The starting design is a 117-residue nanobody that sits against the strands and an adjoining helix of its target, the host cell division inhibitor Icd-like protein from Gammaproteobacteria. Every structure and outcome described here is a computational prediction, not a measurement.

Target sequence: MREQPPTRHRPTLYLVYATPLADGRTVKDTVAARDEDEAYQKARELYPRDRFAVTVYLQSADDD

Starting nanobody, numbered sequentially rather than by an antibody scheme: QVQLQESGGGLVQPGGSLRLSCAASGSISRLNLMGWYRQAPGKQREPVAISDYRDGAVYAEPVKGRFTISRDNAQNKVYLQMNSLKPEDTAVYYCWLFSVKLEEYSWGQGTQVTVSS

In silico complex, binder last:
């Protein structure tokens, strides 16, 4: 029986919320990343800062 | 539930400056998106600026170079520094927040900005 501790090397799914300026409709997406910093950088590659505001949110349903 | 309260509006001469503040209260994640809309009399509400939870910002073309959005994630506040104000900026300014946990928008009651000589 094998137990694996959580580490930053294990990718997790982050939800991405991206809002363009026009109309304010938030787009929902996902990225796989080892931590929040990597998730944010991947989101900025998909949703450039001159057109979108973004945030990333770990898909597991814990608070914070 | 999230509650938003704007402040800092008022009457100012053309060329002047104002700083709007918006405080969010309730169960708030620092990861939320926040921004500003405005509505002038007889017009539809239009976006002004959006801030992500880090250093990203998007501005509407009429305000680029004159307005700066910023946020204080520790206090759950967002600000709008408005410089070089013009009569065309006269509107009620609304703060909004998109809650990542609820996948819902919240907005405040607005603060009046009047730019007039």
């Amino acid at each position: 029986m094998r137990e694996q501790p959580p580490t930053r090397h294990r990718p997790t799914l982050y939800l991405v919320y991206a809002t363009p300026l026009a109309d304010g409709r938030t787009v929902k997406d996902t990225v796989a990343a080892r931590d929040e910093d990597e998730a944010y950088q991947k989101a900025r590659e998909l949703y450039p800062r001159d057109r979108f505001a973004v945030t990333v949110y770990l898909q597991s349903a814990d608070d914070d | 539930q999230v509650q938003l309260q704007e402040s800092g509006g008022g009457l100012v001469q053309p060329g002047g400056s104002l700083r709007l503040s918006c405080a969010a209260s309730g169960s708030i994640s620092r990861l939320n998106l926040m921004g500003w809309y405005r509505q002038a009399p007889g017009k539809q509400r239009e976006p002004v600026a959006i801030s992500d939870y880090r250093d990203g910002a998007v501005y509407a073309e009429p305000v680029k170079g004159r307005f700066t959005i910023s946020r204080d994630n520790a206090q759950n506040k967002v600000y709008l520094q408005m410089n070089s104000l013009k009569p065309e900026d006269t509107a009620v300014y609304y703060c909004w927040l998109f809650s990542v946990k609820l996948e819902e928008y919240s907005w405040g009651q607005g603060t009046q900005v009047t730019v007039s000589s």

CDR1 lies along the target strand around T55 and reaches E36 on the helix. CDR2 spans target L21, the same strand and the helix face around Y40, forming salt bridges with nearby charged residues. CDR3 gathers around target Y17, T26 and K28.

## Design 1: N32D

The replacement N32D puts an acid at a CDR1 position where asparagine has no lasting contact with the target. The design ranks better than the start and becomes the best design so far. Aspartate makes no steady contact either, and target A53 now touches binder V58 instead of D52. The contacts do not explain the gain.

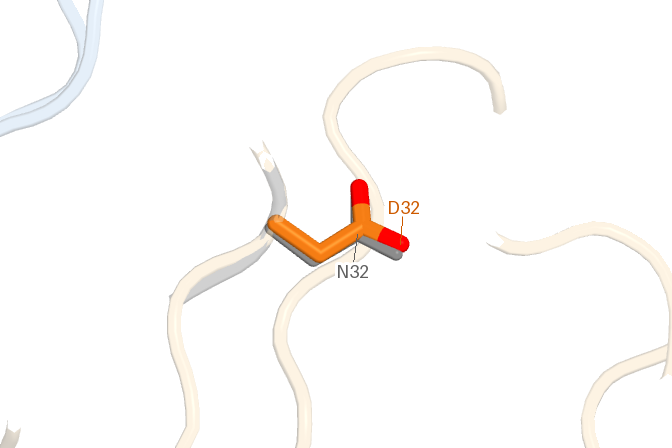
N32D, with the old side chain in gray and the new in orange; target residues, blue in close-ups, are too distant to be drawn here. Only one of the repeated predictions is pictured each time, with dashes for its possible hydrogen bonds; the text goes by what most predictions agree on, which may be fewer bonds.

## Design 2: Y59F

With D32 carried forward, Y59F removes the hydroxyl from a CDR2 tyrosine that grazes target L21. The replacement is predicted to be tolerated, with no gain, and is not kept. Phenylalanine brushes L21 just as lightly, suggesting that the hydroxyl contributes little.

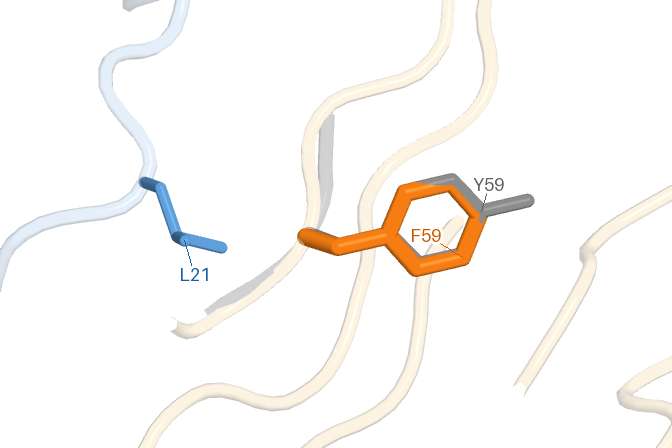
Y59F beside target L21.

## Design 3: L31I

In CDR1, L31 rests against target Y57 and hydrogen-bonds through its backbone to target T55. L31I, which moves the side chain's branch nearer the backbone, ranks worse. Isoleucine preserves both interactions, so the contacts offer no clear reason.

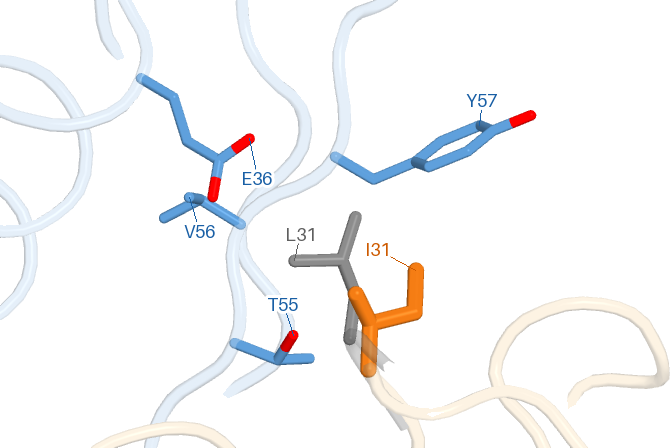
L31I with target E36, T55, V56 and Y57.

## Design 4: R30N

R30N exchanges the CDR1 arginine that forms a salt bridge with target E36 for a short, neutral amide. This is predicted to be damaging. Asparagine finds no steady partner, and the missing charge pair is the likely cost.

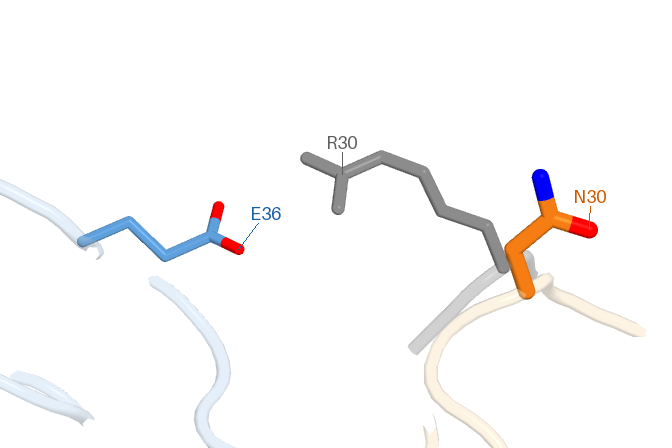
R30N with target E36.

## Design 5: R54Y

R54 in CDR2 forms salt bridges with target E36 and D37 and leans on target Y40. With R54Y, the design ranks better, and the best design so far is now N32D/R54Y. Tyrosine hydrogen-bonds to E36 and lies against both E36 and Y40. Binder L31 also gains contact with E36, while binder Y53 loses it. A ring with a polar tip may fit this helix face better than a flexible cation, whose exposed salt bridges compete with water.

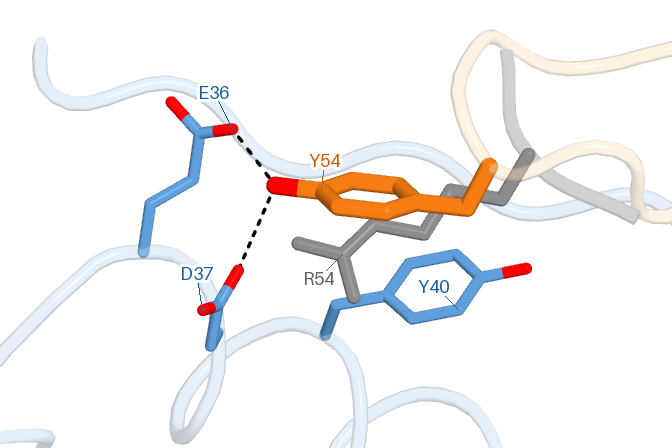
R54Y with target E36, D37 and Y40.

## Design 6: V58P

V58P introduces proline in CDR2, where valine nestles among target L21, R49, F52 and A53. The result ranks worse. Proline keeps F52 and A53 but trades L21 and R49 for target R51, and binder D52 shifts from target Y40 to V54. Proline's constrained backbone may disturb how the loop sits.

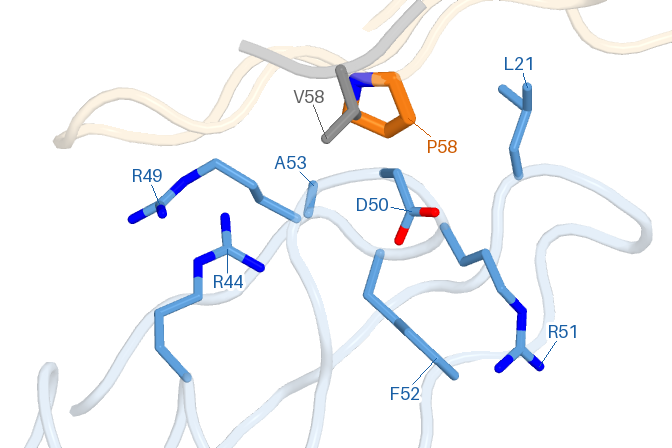
V58P amid target residues including L21, R49, R51, F52 and A53.

## Design 7: Y59L

Y59L replaces the CDR2 ring that skims target L21 with a branched aliphatic side chain. It is predicted to be severely damaging. Leucine still skims L21, but binder L31, L33 and D52 lose interactions with target E36, T55 and Y40, respectively. Since phenylalanine is tolerated here, the ring probably supports the nanobody's own structure.

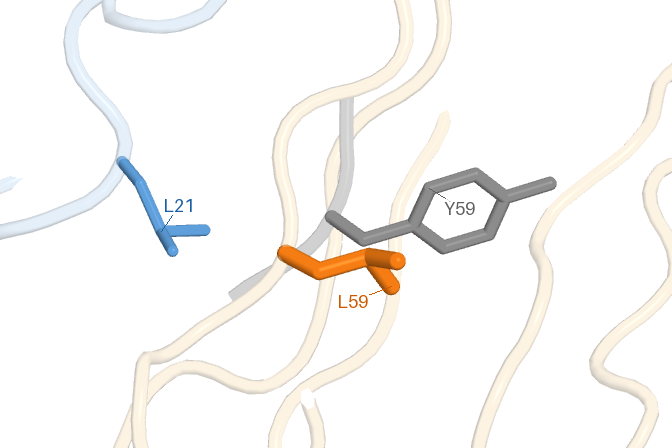
Y59L beside target L21.

## Design 8: G56A

G56A adds a methyl group to a CDR2 glycine in marginal contact with target Y40. The design ranks far worse. Alanine makes only glancing contact with target Y40, R44 and R49, which hardly accounts for the drop. The loop may need a backbone shape that glycine adopts more easily.

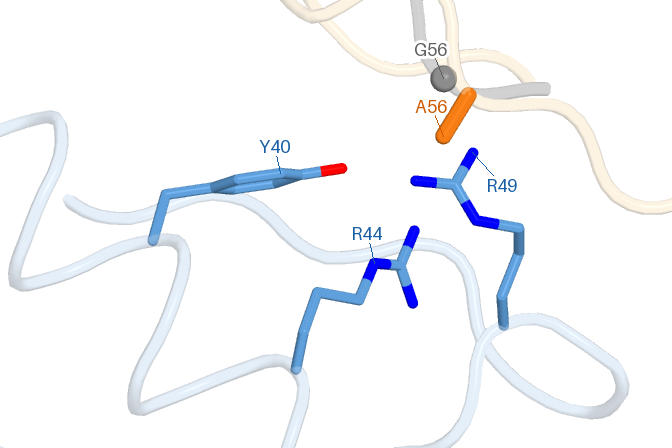
G56A with target Y40, R44 and R49.

## Design 9: L31N

Binder L31 now touches target E36 as well as Y57, and L31N substitutes a polar side chain of similar size. The prediction is that this is damaging. Asparagine keeps the backbone bond to target T55 and adds a hydrogen bond to the backbone of target V56, but gives up leucine's side-chain contacts. The new bond apparently cannot repay that loss.

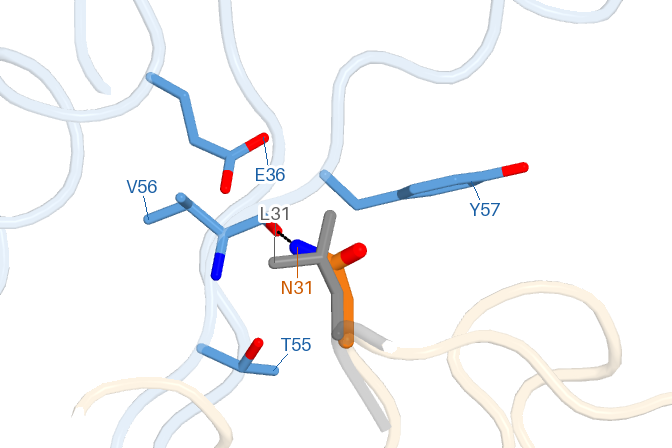
L31N with target E36, T55, V56 and Y57.

## Design 10: L31M

L31M places a longer, unbranched hydrophobic chain where leucine lies between target E36 and Y57. It ranks worse. Methionine retains E36 and the backbone bond to target T55, but meets target V56 instead of Y57. Hydrophobicity alone seems insufficient without leucine's shape.

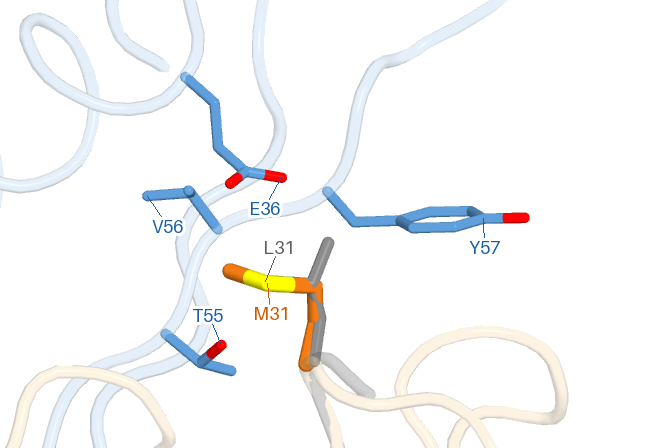
L31M with target E36, T55, V56 and Y57.

## Design 11: L31E

L31E turns the same leucine, next to target E36 and Y57, into an acid. This design ranks far worse. Glutamate maintains the interactions with target T55 and Y57 but brings its negative charge close to E36. Repulsion plausibly explains why it fares worse than the neutral replacements.

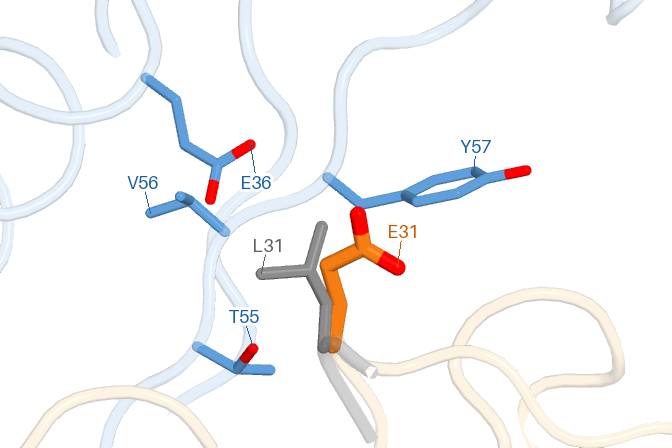
L31E with target E36, T55, V56 and Y57.

## Design 12: Y105R

Y105 in CDR3 lies against target T26 and hydrogen-bonds to its side chain and backbone. Y105R leaves the ranking about unchanged, and tyrosine stays. Arginine has no persistent target contact, which suggests that the tyrosine's interactions add little overall.

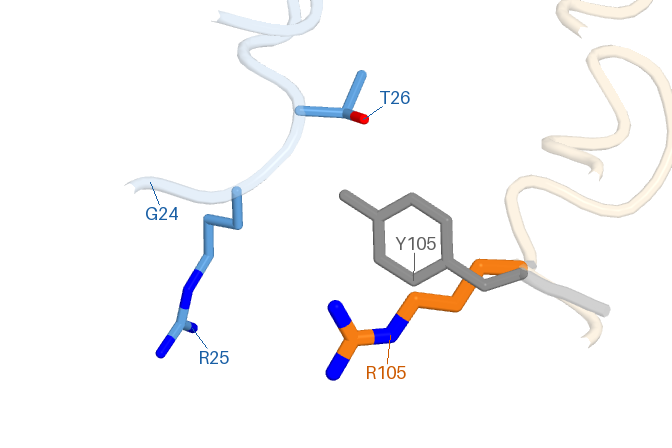
Y105R with target G24, R25 and T26.

## Design 13: L33V

L33V shortens a CDR1 side chain that covers target A53 and T55. The replacement is predicted to be highly damaging. Valine reaches only T55, while binder L31 loses target E36 and binder D52 moves from target Y40 to V54. Leucine's length is probably needed to fill the space over the strand and keep its neighbors seated.

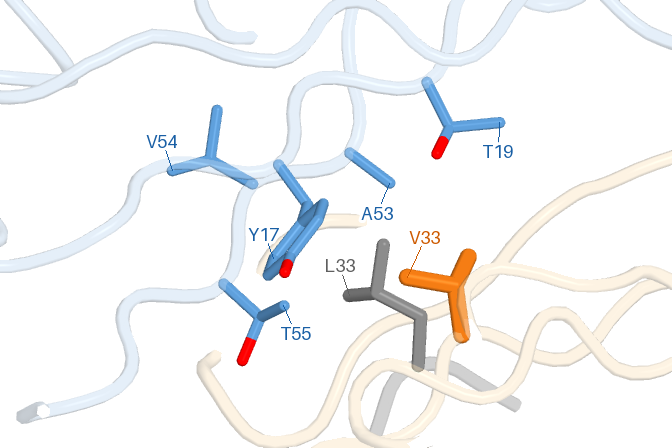
L33V with target Y17, T19, A53, V54 and T55.

## Design 14: F98G

F98G removes the CDR3 ring that presses against target Y17 and T26. The design ranks far worse. Glycine holds no steady contact, and the nanobody shifts on the target, with binder L31 losing its contacts and binder D32 meeting target T55 and Y57. The ring likely anchors the pose, although glycine's flexibility could also contribute.

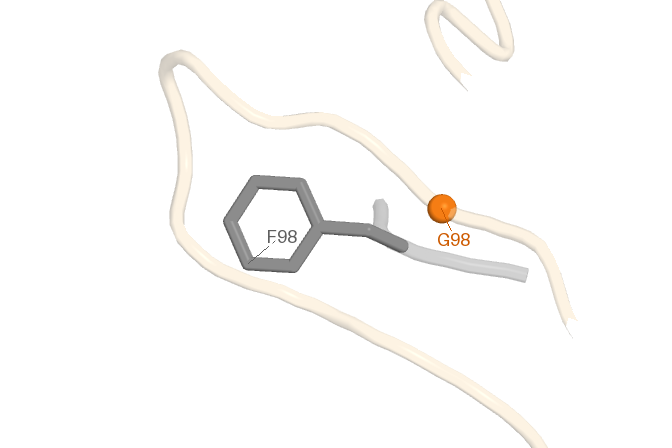
F98G, with the old binder laid onto the new pose and no target residue near enough to draw.

## Design 15: V58F

V58F puts a large ring in place of the CDR2 valine bordered by target L21, R49, F52 and A53. A worse ranking follows. Phenylalanine keeps those neighbors and adds target R44, yet in CDR3, W96 loses target T19 and Y105 loses part of its contact with target T26. Extra bulk may spoil the fit elsewhere on the interface.

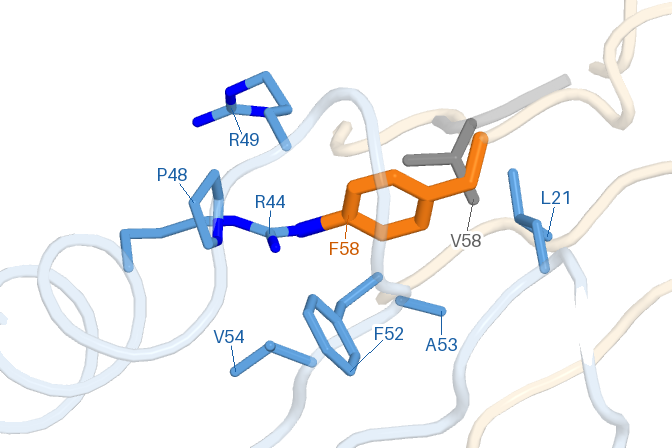
V58F amid target residues including L21, R44, R49, F52 and A53.

## Design 16: L31I on N32D/R54Y

L31I is now made with binder Y54 present, where leucine touches both target E36 and Y57. It is again predicted to be damaging. Isoleucine keeps Y57 and the backbone bond to target T55 but misses E36. That loss cannot explain the earlier isoleucine result, so a general preference for leucine's shape is the more consistent reading.

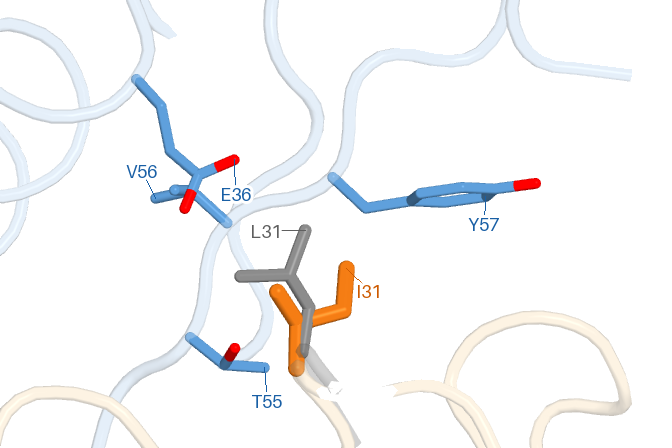
L31I with target E36, T55, V56 and Y57.

## Design 17: D52E

D52E lengthens by one methylene a CDR2 acid that, in the best design so far, touches and hydrogen-bonds to target Y40. The replacement is predicted to be advantageous and is carried forward.

Glutamate keeps Y40, forms a salt bridge with target R44, lies against target A53 and V54, and hydrogen-bonds to the V54 backbone. Nearby, binder Y54 gains contact with target D37 and the backbone of binder A57 bonds to target R49, though binder L31 loses target Y57. The added reach probably lets the acid engage helix and strand together, whereas aspartate trades one for the other in the V58P and L33V designs.

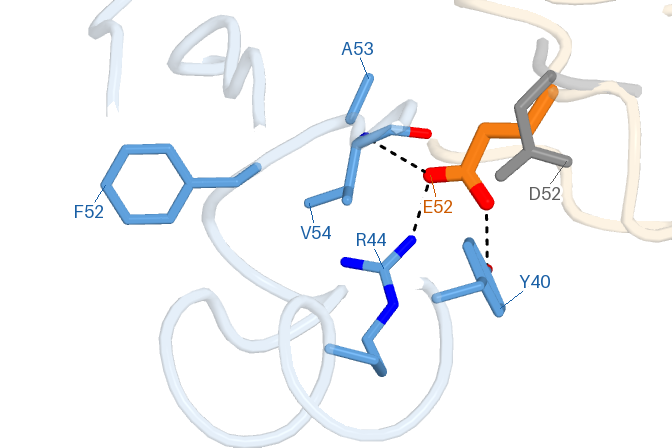
D52E with target Y40, R44, F52, A53 and V54.

## Design 18: Y105D

Y105D substitutes a short acid for the CDR3 tyrosine that rests on and hydrogen-bonds to target T26. It is predicted to be tolerated, ranking about level, and is not adopted. Aspartate only grazes T26. With either charge accepted, this position appears to carry little of the interface.

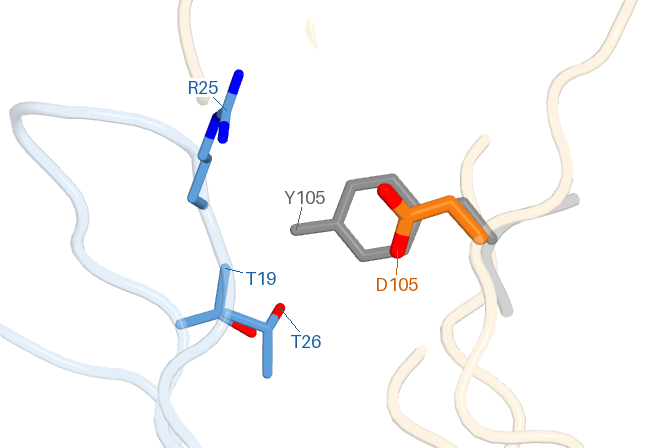
Y105D with target T19, R25 and T26.

## The resulting design

The best design overall is N32D/R54Y/D52E. It ranks far better than the start, and its interface is predicted with confidence.

Final sequence: QVQLQESGGGLVQPGGSLRLSCAASGSISRLDLMGWYRQAPGKQREPVAISEYYDGAVYAEPVKGRFTISRDNAQNKVYLQMNSLKPEDTAVYYCWLFSVKLEEYSWGQGTQVTVSS

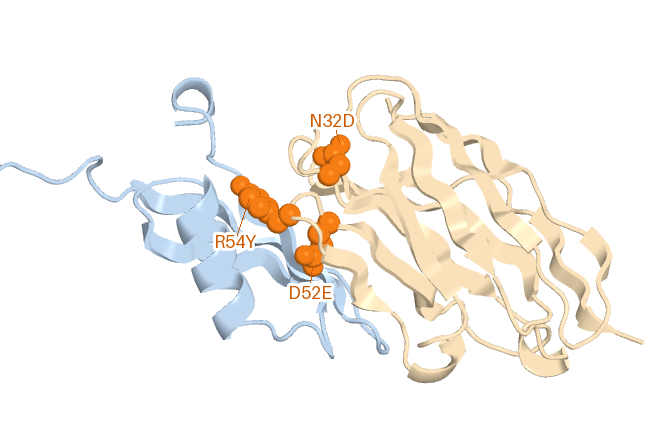
The whole final complex, with the target in pale blue, the binder in pale orange and the side chains changed by N32D/R54Y/D52E as orange spheres.

## What this target wants from a binder

At the target helix, the predictions favor tyrosine at binder position 54, lying across target E36, D37 and Y40, and glutamate at 52, long enough to link target Y40 and R44 to the neighboring strand. They also favor keeping binder R30 opposite target E36. Aspartate is preferred to asparagine at binder position 32, for reasons the contacts do not reveal.

Over the strands, the predictions favor hydrophobic side chains of particular shapes: leucine at binder positions 31 and 33, compact valine at 58, and phenylalanine at 98 against target Y17 and T26. Glycine at binder position 56 and an aromatic ring at 59 seem to matter despite scant target contact, whereas position 105 accepts very different side chains despite tyrosine's hydrogen bonds.

The changes predicted to be most damaging, and so the first to avoid in the binder, are an acid at 31 beside target E36, a shorter side chain at 33, a methyl group at 56, and loss of the ring at 59 or 98. Proline or a bulky ring at 58 is also disfavored.